# Fitting a minibinder to a Paenibacillus putative transcriptional regulator

How do you cover a hydrophobic patch when charged side chains sit right beside it? That is the problem at this site on a putative transcriptional regulator from Paenibacillus, where leucines, methionines and aromatic rings share a surface with glutamates and arginines. Burying nonpolar groups generally pays, while taking water away from a charge costs energy unless a partner replaces it.

Target sequence: MYTISEMQSILNINASTLRYYEKEGILPEIERNDGGRRVYREEHLLLMKFLLCLKETGMSIEDLKAYMNLGYHVQTMLEDRRDILIKHKKSVEHQIAQIQSNLERINQKIGFYDDLISKKNLPE

Starting binder, 89 residues: MEKFILNVGFEAPYKKEESAKRYLERLKSLERRYGLKIDIEVKRRGDEIVVKVKRVEILDEARAKSPKFIKMIVGQIVLLGQIIRDEEQ

Computed backbone of the complex, before any changes:
Amino acid sequence: MYTISEMQSILNINASTLRYYEKEGILPEIERNDGGRRVYREEHLLLMKFLLCLKETGMSIEDLKAYMNLGYHVQTMLEDRRDILIKHKKSVEHQIAQIQSNLERINQKIGFYDDLISKKNLPE
Amino acid sequence: MEKFILNVGFEAPYKKEESAKRYLERLKSLERRYGLKIDIEVKRRGDEIVVKVKRVEILDEARAKSPKFIKMIVGQIVLLGQIIRDEEQ
């Protein structure tokens, strides 16, 4: 079992993120001990590692909420989860295309200077 | 005595015995936390160990009648199976 401080340390995040994810329904409701403090279990740690991974790829909070709050019919849940990830994949592919385009523009500018440096405006 | 049973039918395949054990441990944690009996079948299928969650008995009547609770339990069963499989690679 983990305290909120231990979760914060292991995951390298602010405690406010854990509270926010619970409030938004991204994490399930967290049990509290007799002192009123949150008690996290191993499954919560696994869920948070997964959620943070998806968030790092640029997935929106809205899509994370949808991903975690699907229905209980397993086949439908699997299909809906796949569709959310396919939508996100398209967004990431667009970002890759933009970064590749920017890299090509930079390469062209480097080439311009490489030509100037190597050729120098030498006299005949 | 009436029982409140969900048919789940979810399979989680693993290449490593350790991963299957981790998933089984998480399922036992869910049983204790939420008052469940999870009907589990473990089989070898080629090079993989398949953990199948067939049915879930919900011991508390009020929880068994809560769609929110049912969604949460089934969601965690499926998602934990996926997460542990992802962590194999």

All structures and outcomes here are computed, with no experiment to confirm them.

In the starting model, the binder's helix 3 lies against target Leu46, Leu47 and Phe50 and extends to target Tyr72, Val74 and Met77. Its helix 1 faces target Glu31, Arg41, Glu42 and Glu43. Each round changes the best binder so far, which I call the reference, and is judged against it.

## Round 1: Arg33His/Val78Met/Leu79Asp

With Arg33His/Val78Met/Leu79Asp, the binder is predicted to bind more weakly than the reference. Originally, Arg33 on helix 1 forms a salt bridge with target Glu31. On helix 3, Val78 touches target Val74 and Met77, and Leu79 rests against target Leu47, Phe50 and Met68.

The variant cannot be placed reliably, so there are no new contacts to read. A carboxylate among hydrophobic groups makes Asp79 a suspect, but the three effects cannot be separated. The starting design stays the reference.

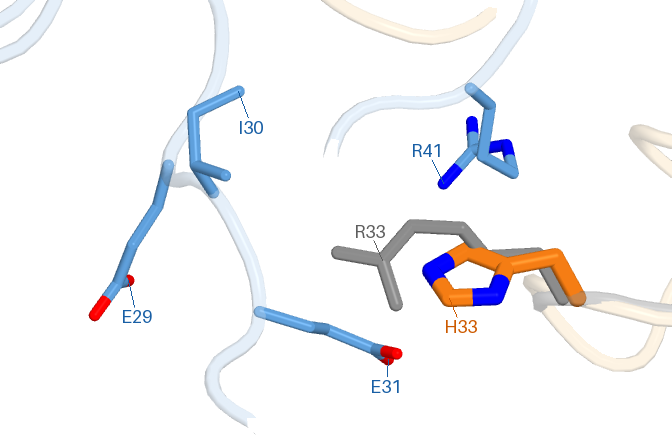
Arg33His, with the old side chain in gray, the new one in orange, and target Glu29, Ile30, Glu31 and Arg41 in blue. Each close-up shows one of several predicted models, with close polar atoms joined by dashes; a bond that most other predictions lack is treated as absent in the text.

## Round 2: Leu79Tyr

Put simply, Leu79Tyr makes the binder stick far less tightly in the prediction. Leucine fits against target Leu47, Phe50 and Met68, whereas the tyrosine variant has no trustworthy bound arrangement. A longer, rigid ring with a polar tip probably suits that space poorly.

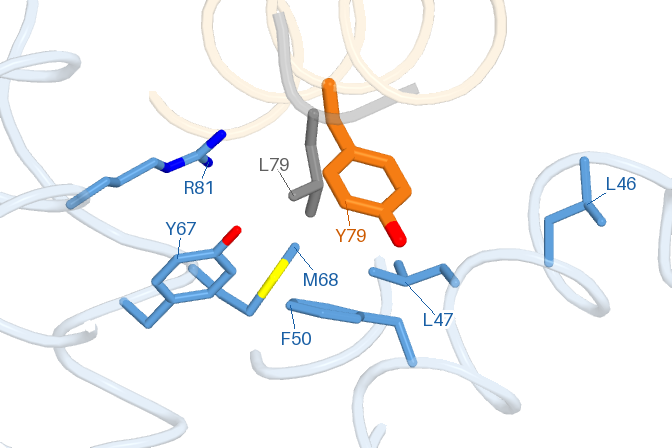
Leu79Tyr among target Leu46, Leu47, Phe50, Tyr67, Met68 and Arg81.

## Round 3: Val78Ile

After Val78Ile, the binder is expected to bind much more loosely. Valine meets target Val74 and Met77, and with just one more carbon the binder's placement becomes uncertain. That suggests little spare room, although no contact demonstrates a clash.

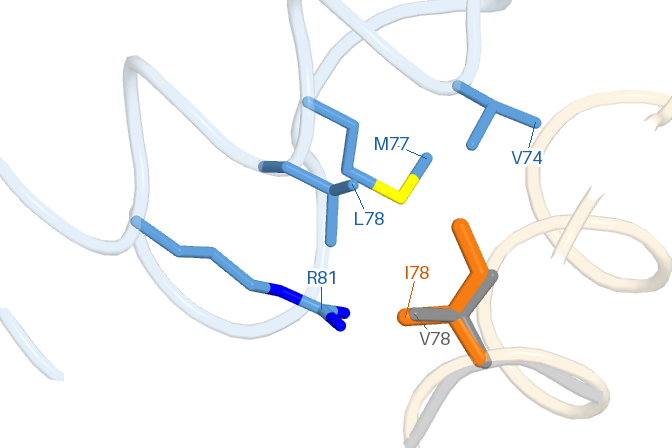
Val78Ile beside target Val74, Met77, Leu78 and Arg81.

## Round 4: Ile83Trp

The Ile83Trp binder is computed to bind far more weakly than the reference. Ile83 on helix 3 covers target Leu46, Leu47 and Phe50. Tryptophan yields no dependable complex, perhaps because its broad ring cannot follow the same contour.

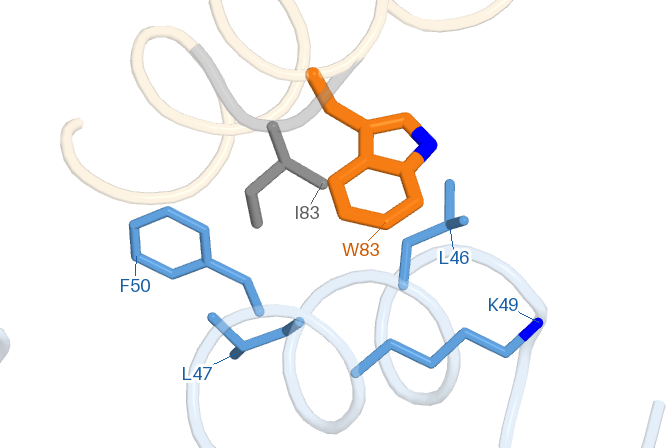
Ile83Trp near target Leu46, Leu47, Lys49 and Phe50.

## Round 5: Ile70Lys

Ile70Lys makes the modelled binder stick much more tightly. Isoleucine at this helix 3 position leans on target Tyr72. Lysine keeps that contact and adds a hydrogen bond, while binder Leu6 on strand 1 also comes against the tyrosine.

Lysine plausibly suits this loop residue because it offers both a hydrocarbon stem for packing and an amine for bonding. This design becomes the reference.

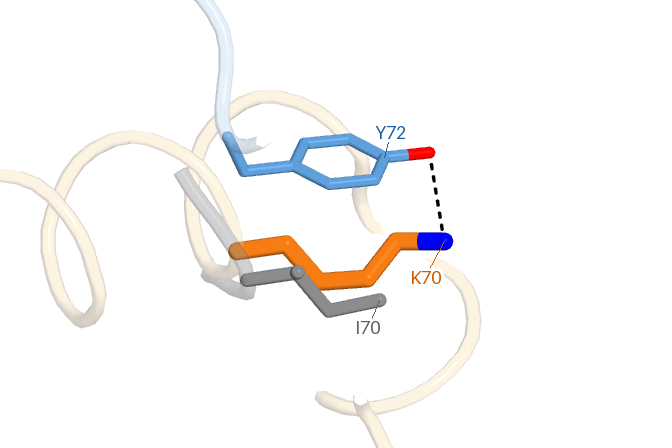
Ile70Lys next to target Tyr72.

## Round 6: Leu80Ala

After Leu80Ala, predicted binding is far looser. Leu80 on helix 3 spans target Glu43, Leu46 and Leu47, but alanine holds no lasting contact. Binder Arg26 also loses its salt bridge to target Glu43 and its packing against target Glu42 and Leu46. The leucine may therefore both cover the patch and help seat helix 1.

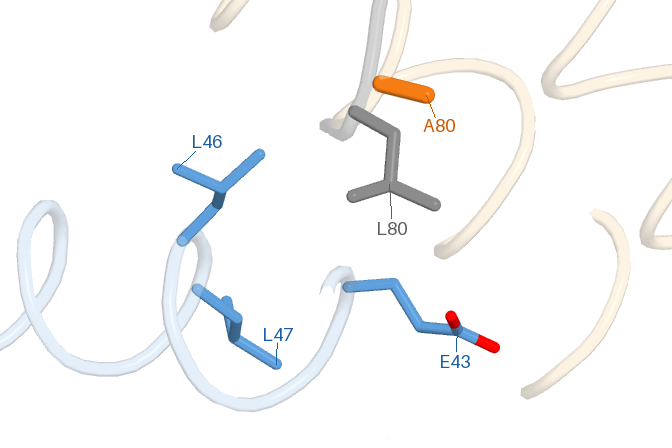
Leu80Ala facing target Glu43, Leu46 and Leu47.

## Round 7: Arg32Glu

With Arg32Glu, the binder is predicted to bind more strongly than the reference. Arg32 on helix 1 has no consistent partner, and the glutamate only grazes target Arg41. Elsewhere, binder Ser29 gains a hydrogen bond to that arginine, and binder Leu79 reaches target Tyr67.

Swapping positive for negative charge near an arginine probably eases the approach. The change is carried forward with Lys70.

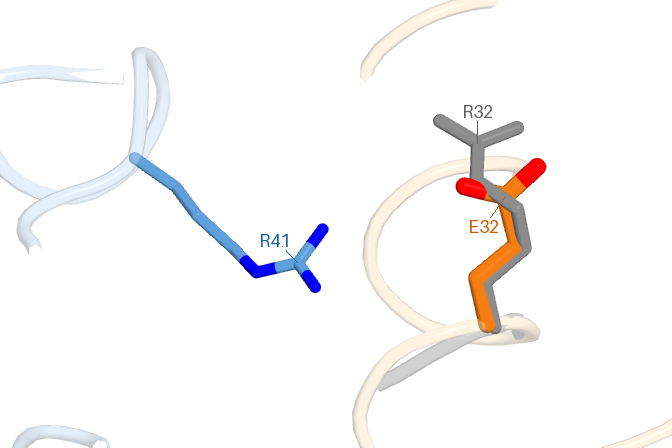
Arg32Glu near target Arg41.

## Round 8: Leu30Val

Simply put, Leu30Val is expected to make the binder stick less tightly. Both side chains on helix 1 only brush target Glu43, and binder Arg33 gains a hydrogen bond to the backbone of target Glu29. These contacts do not explain the decline.

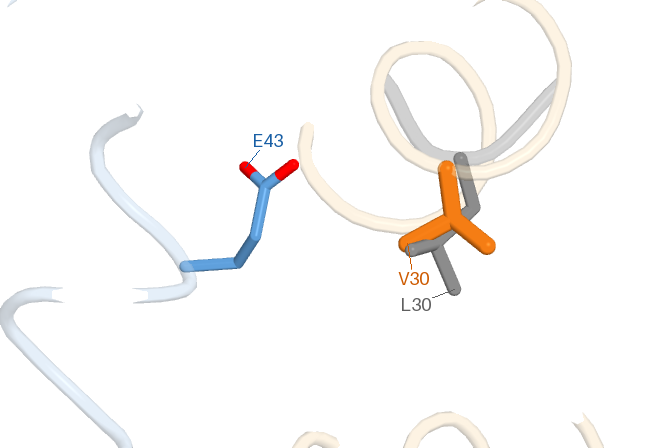
Leu30Val beside target Glu43.

## Round 9: Val8Tyr

After Val8Tyr, the binder is computed to bind much more loosely. Val8 sits in a binder loop, just within reach of target Val74. Tyrosine finds no stable partner, and binder Leu6 loses its contact with target Tyr72. The large ring may disturb this edge of the binder.

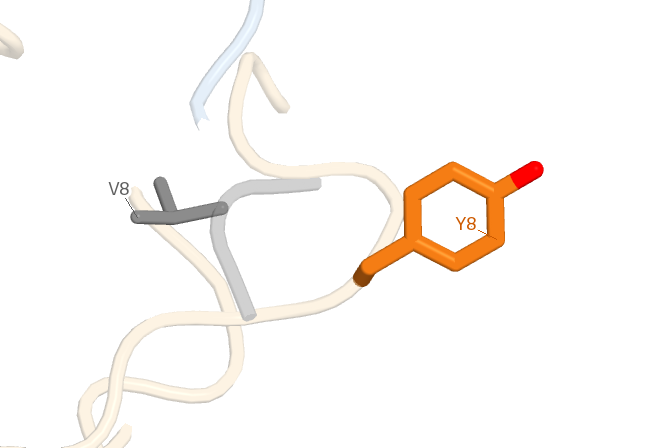
Val8Tyr, with the old binder laid onto the new pose and no target residue close enough to draw.

## Round 10: Val8Leu

The Val8Leu binder is predicted to bind about as strongly as the reference. Leucine turns the glancing contact with target Val74 into fuller packing, without a clear benefit. The loop apparently tolerates a modest aliphatic extension better than a tyrosine. Val8 stays.

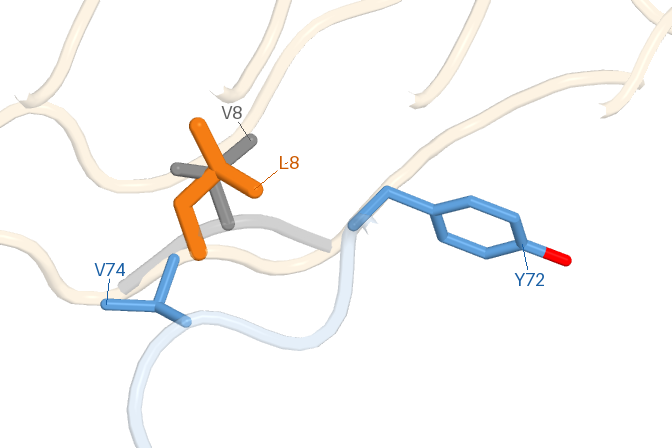
Val8Leu near target Tyr72 and Val74.

## Round 11: Lys71Thr/Leu79Tyr/Glu87Asp

Together, Lys71Thr/Leu79Tyr/Glu87Asp make the modelled binder stick far less tightly. All three lie on helix 3. Thr71 keeps target Gly71 but trades target Leu70 for Asn69, and Asp87 loses the glutamate's faint contact with target Leu46.

Tyr79 hydrogen-bonds to the backbone of target Glu43 and Leu47, giving up target Phe50, Tyr67 and Met68. Given round 2, that lost hydrophobic packing is a likely contributor, though the other changes may matter too.

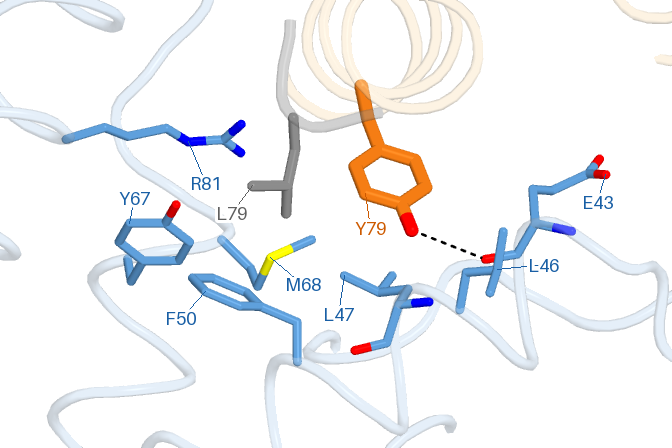
Leu79Tyr with target Glu43, Leu47, Phe50, Tyr67 and Met68.

## Round 12: Glu25Arg/Arg26Ile/Arg33Gln

After Glu25Arg/Arg26Ile/Arg33Gln, all on helix 1, the binder is expected to bind tighter. Where Glu25 has no regular partner, Arg25 forms a salt bridge with target Glu42, and binder Arg22 now does too. Ile26 keeps contact with that glutamate but gives up target Leu46 and the salt bridge to target Glu43.

Gln33 trades a salt bridge with target Glu31 for hydrogen bonds to target Glu43 and His44, and removes a positive charge beside target Arg41. Better charge matching is a reasonable explanation, but no single change can take the credit. All three enter the reference.

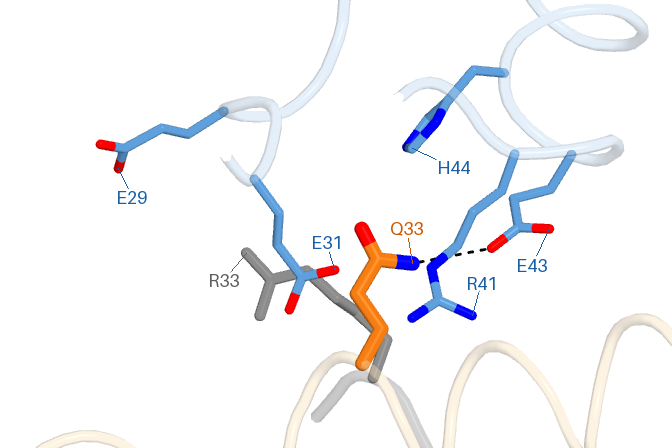
Arg33Gln among target Glu29, Glu31, Arg41, Glu43 and His44.

## Round 13: Gln33Asn/Leu79Asp/Ile83Ala

With Gln33Asn/Leu79Asp/Ile83Ala, computed binding is far weaker than the reference's. The shorter Asn33 loses the hydrogen bonds to target Glu43 and His44, and Ala83 no longer reaches target Leu47. Asp79 gains a salt bridge with target Arg81 but still lies against target Leu47, Phe50 and Met68. Burying that charge may cost more than the bridge returns, although its share of the loss is unknown.

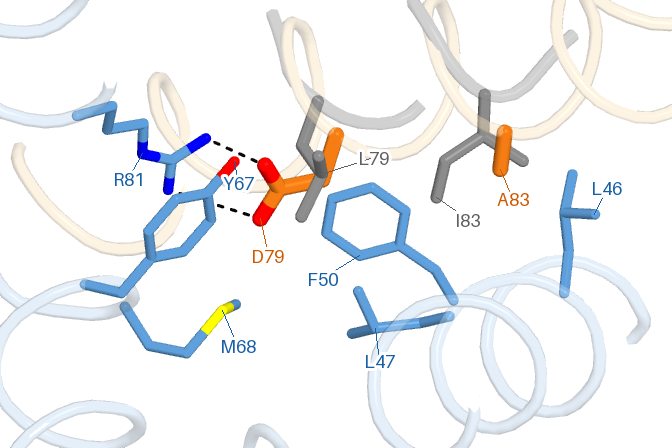
Leu79Asp and Ile83Ala with target Leu46, Leu47, Phe50, Tyr67, Met68 and Arg81.

## Round 14: Met72Trp

In short, Met72Trp is predicted to make the binder stick less tightly. Either side chain on helix 3 rests on target Pro28, but with tryptophan, binder Lys70 loses its hydrogen bond to target Tyr72. The bulkier ring may nudge this end of the helix out of position.

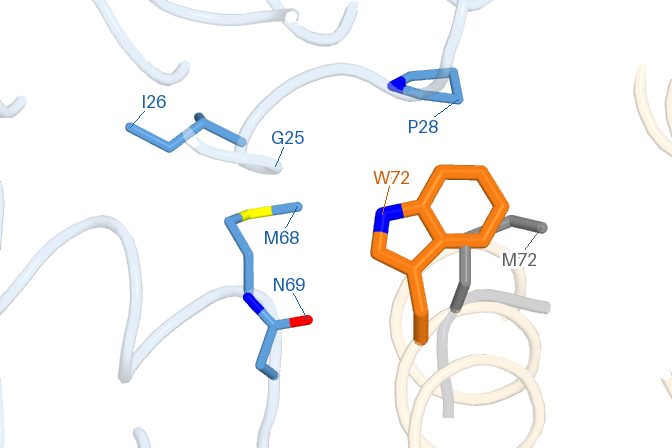
Met72Trp near target Gly25, Ile26, Pro28, Met68 and Asn69.

## Round 15: Gly75Asn

After Gly75Asn, the binder is expected to bind much as before. Gly75 on helix 3 hydrogen-bonds to target Arg81 through its backbone. Asparagine also bonds to that arginine, adds a bond to the backbone of target Leu70, and touches target Leu70 and Met77. The cost of dehydrating the amide may cancel those gains. Gly75 stays.

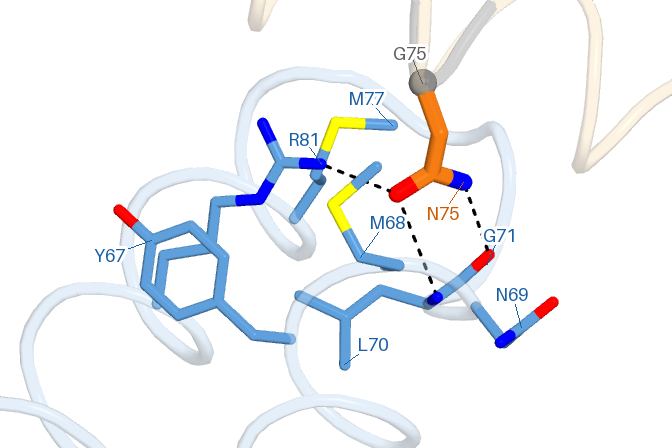
Gly75Asn with target Leu70, Met77, Arg81 and their neighbors.

## Round 16: Ile83Trp

Tried on the current reference, Ile83Trp gives weaker predicted binding. Tryptophan keeps target Leu46 and Phe50 and reaches target Lys49 and Cys53, but loses target Leu47. Binder Gln33 also loses its hydrogen bond to target Glu43 while gaining one to target Arg41. As in round 4, shape seems to count for more than size.

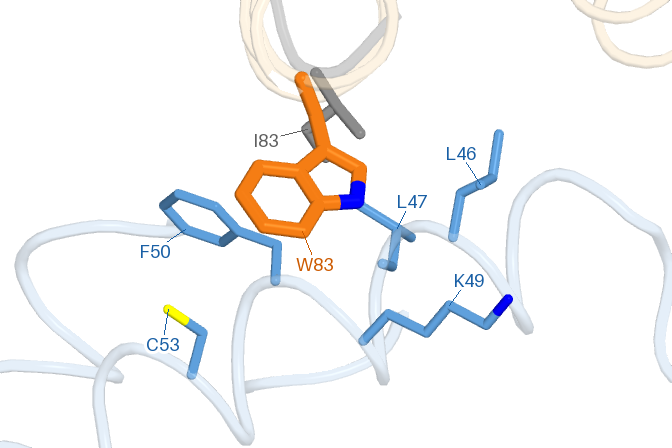
Ile83Trp against target Leu46, Leu47, Lys49, Phe50 and Cys53.

## Round 17: Leu80Phe

Put simply, Leu80Phe loosens the binder's computed grip. Like leucine, phenylalanine contacts target Glu43, Leu46 and Leu47. However, target Glu42 loses its salt bridges to binder Arg22 and Arg25 and its contact with binder Ile26. Read alongside round 6, this suggests that leucine's size helps hold helix 1 in register.

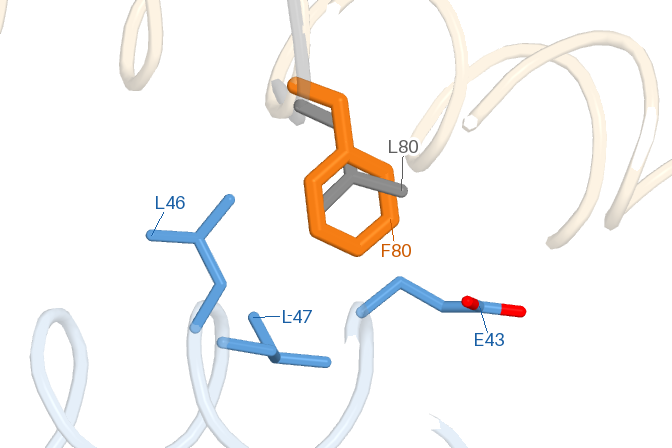
Leu80Phe facing target Glu43, Leu46 and Leu47.

## Round 18: Val74Trp

After Val74Trp, the binder is predicted to bind far more loosely. The binder's Val74, on helix 3, sits against target Tyr72 and Met77. Tryptophan keeps both, adding contact with the target's own Val74 and a hydrogen bond to the backbone of target Tyr72.

Meanwhile, binder Lys70 and Gly75 lose their hydrogen bonds to the target, and binder Val78 leaves target Val74. The ring probably wedges its neighbors away.

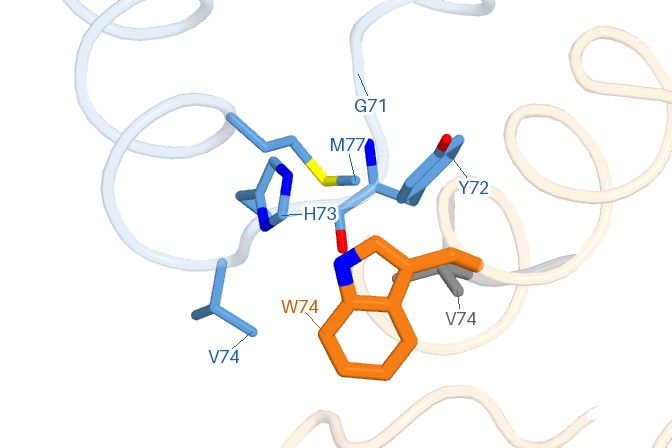
Binder Val74Trp beside target Gly71, Tyr72, His73, Val74 and Met77.

## Round 19: Gln33Asp

The Gln33Asp binder is computed to bind far more weakly than the reference. Aspartate forms a salt bridge with target Arg41, but loses glutamine's hydrogen bonds and puts negative charge near target Glu43. Binder Ser29 and Lys70 also lose hydrogen bonds, to target Arg41 and Tyr72 respectively. With both charges nearby, this spot seems better served by a neutral side chain.

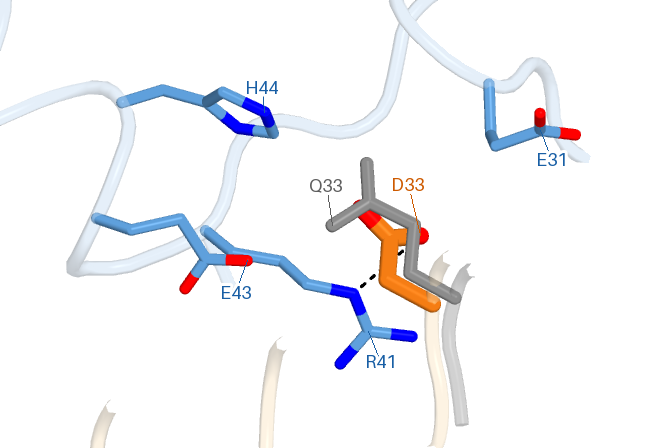
Gln33Asp among target Glu31, Arg41, Glu43 and His44.

## The resulting design

The best design overall comes from round 12. It carries Glu25Arg/Arg26Ile/Arg32Glu/Arg33Gln/Ile70Lys and is predicted to bind far more strongly than the start, with a confidently modelled interface.

Final sequence: MEKFILNVGFEAPYKKEESAKRYLRILKSLEEQYGLKIDIEVKRRGDEIVVKVKRVEILDEARAKSPKFKKMIVGQIVLLGQIIRDEEQ

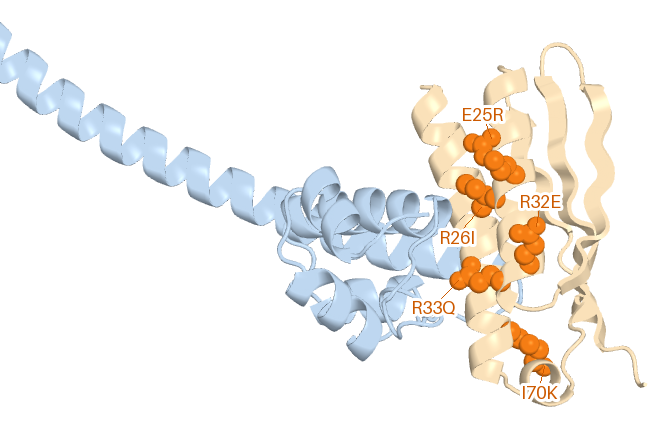
The whole final complex, with the target in pale blue, the binder in pale orange, and side chains that differ from the start as orange spheres.

## What this target wants from a binder

The predictions favor a closely fitted aliphatic face on helix 3. Binder Leu79, Leu80 and Ile83 cover the patch around target Leu46, Leu47 and Phe50, while small valines at binder positions 74 and 78 fit around target Met77. At position 70, they favor lysine, which both packs against and hydrogen-bonds to target Tyr72.

On helix 1, they favor matching each local charge: binder arginines at 22 and 25 facing target Glu42, a glutamate at 32 near target Arg41, and a neutral glutamine at 33 between target Arg41 and Glu43. Support for binder Arg25 and Ile26 comes only from a combined change.

They disfavor aromatic replacements at binder positions 8, 72, 74, 79, 80 and 83, extra bulk at 78, shorter side chains at 30 and 80, and aspartate at 33 and probably 79. A new contact is worth little in these models if it displaces those its neighbors already make.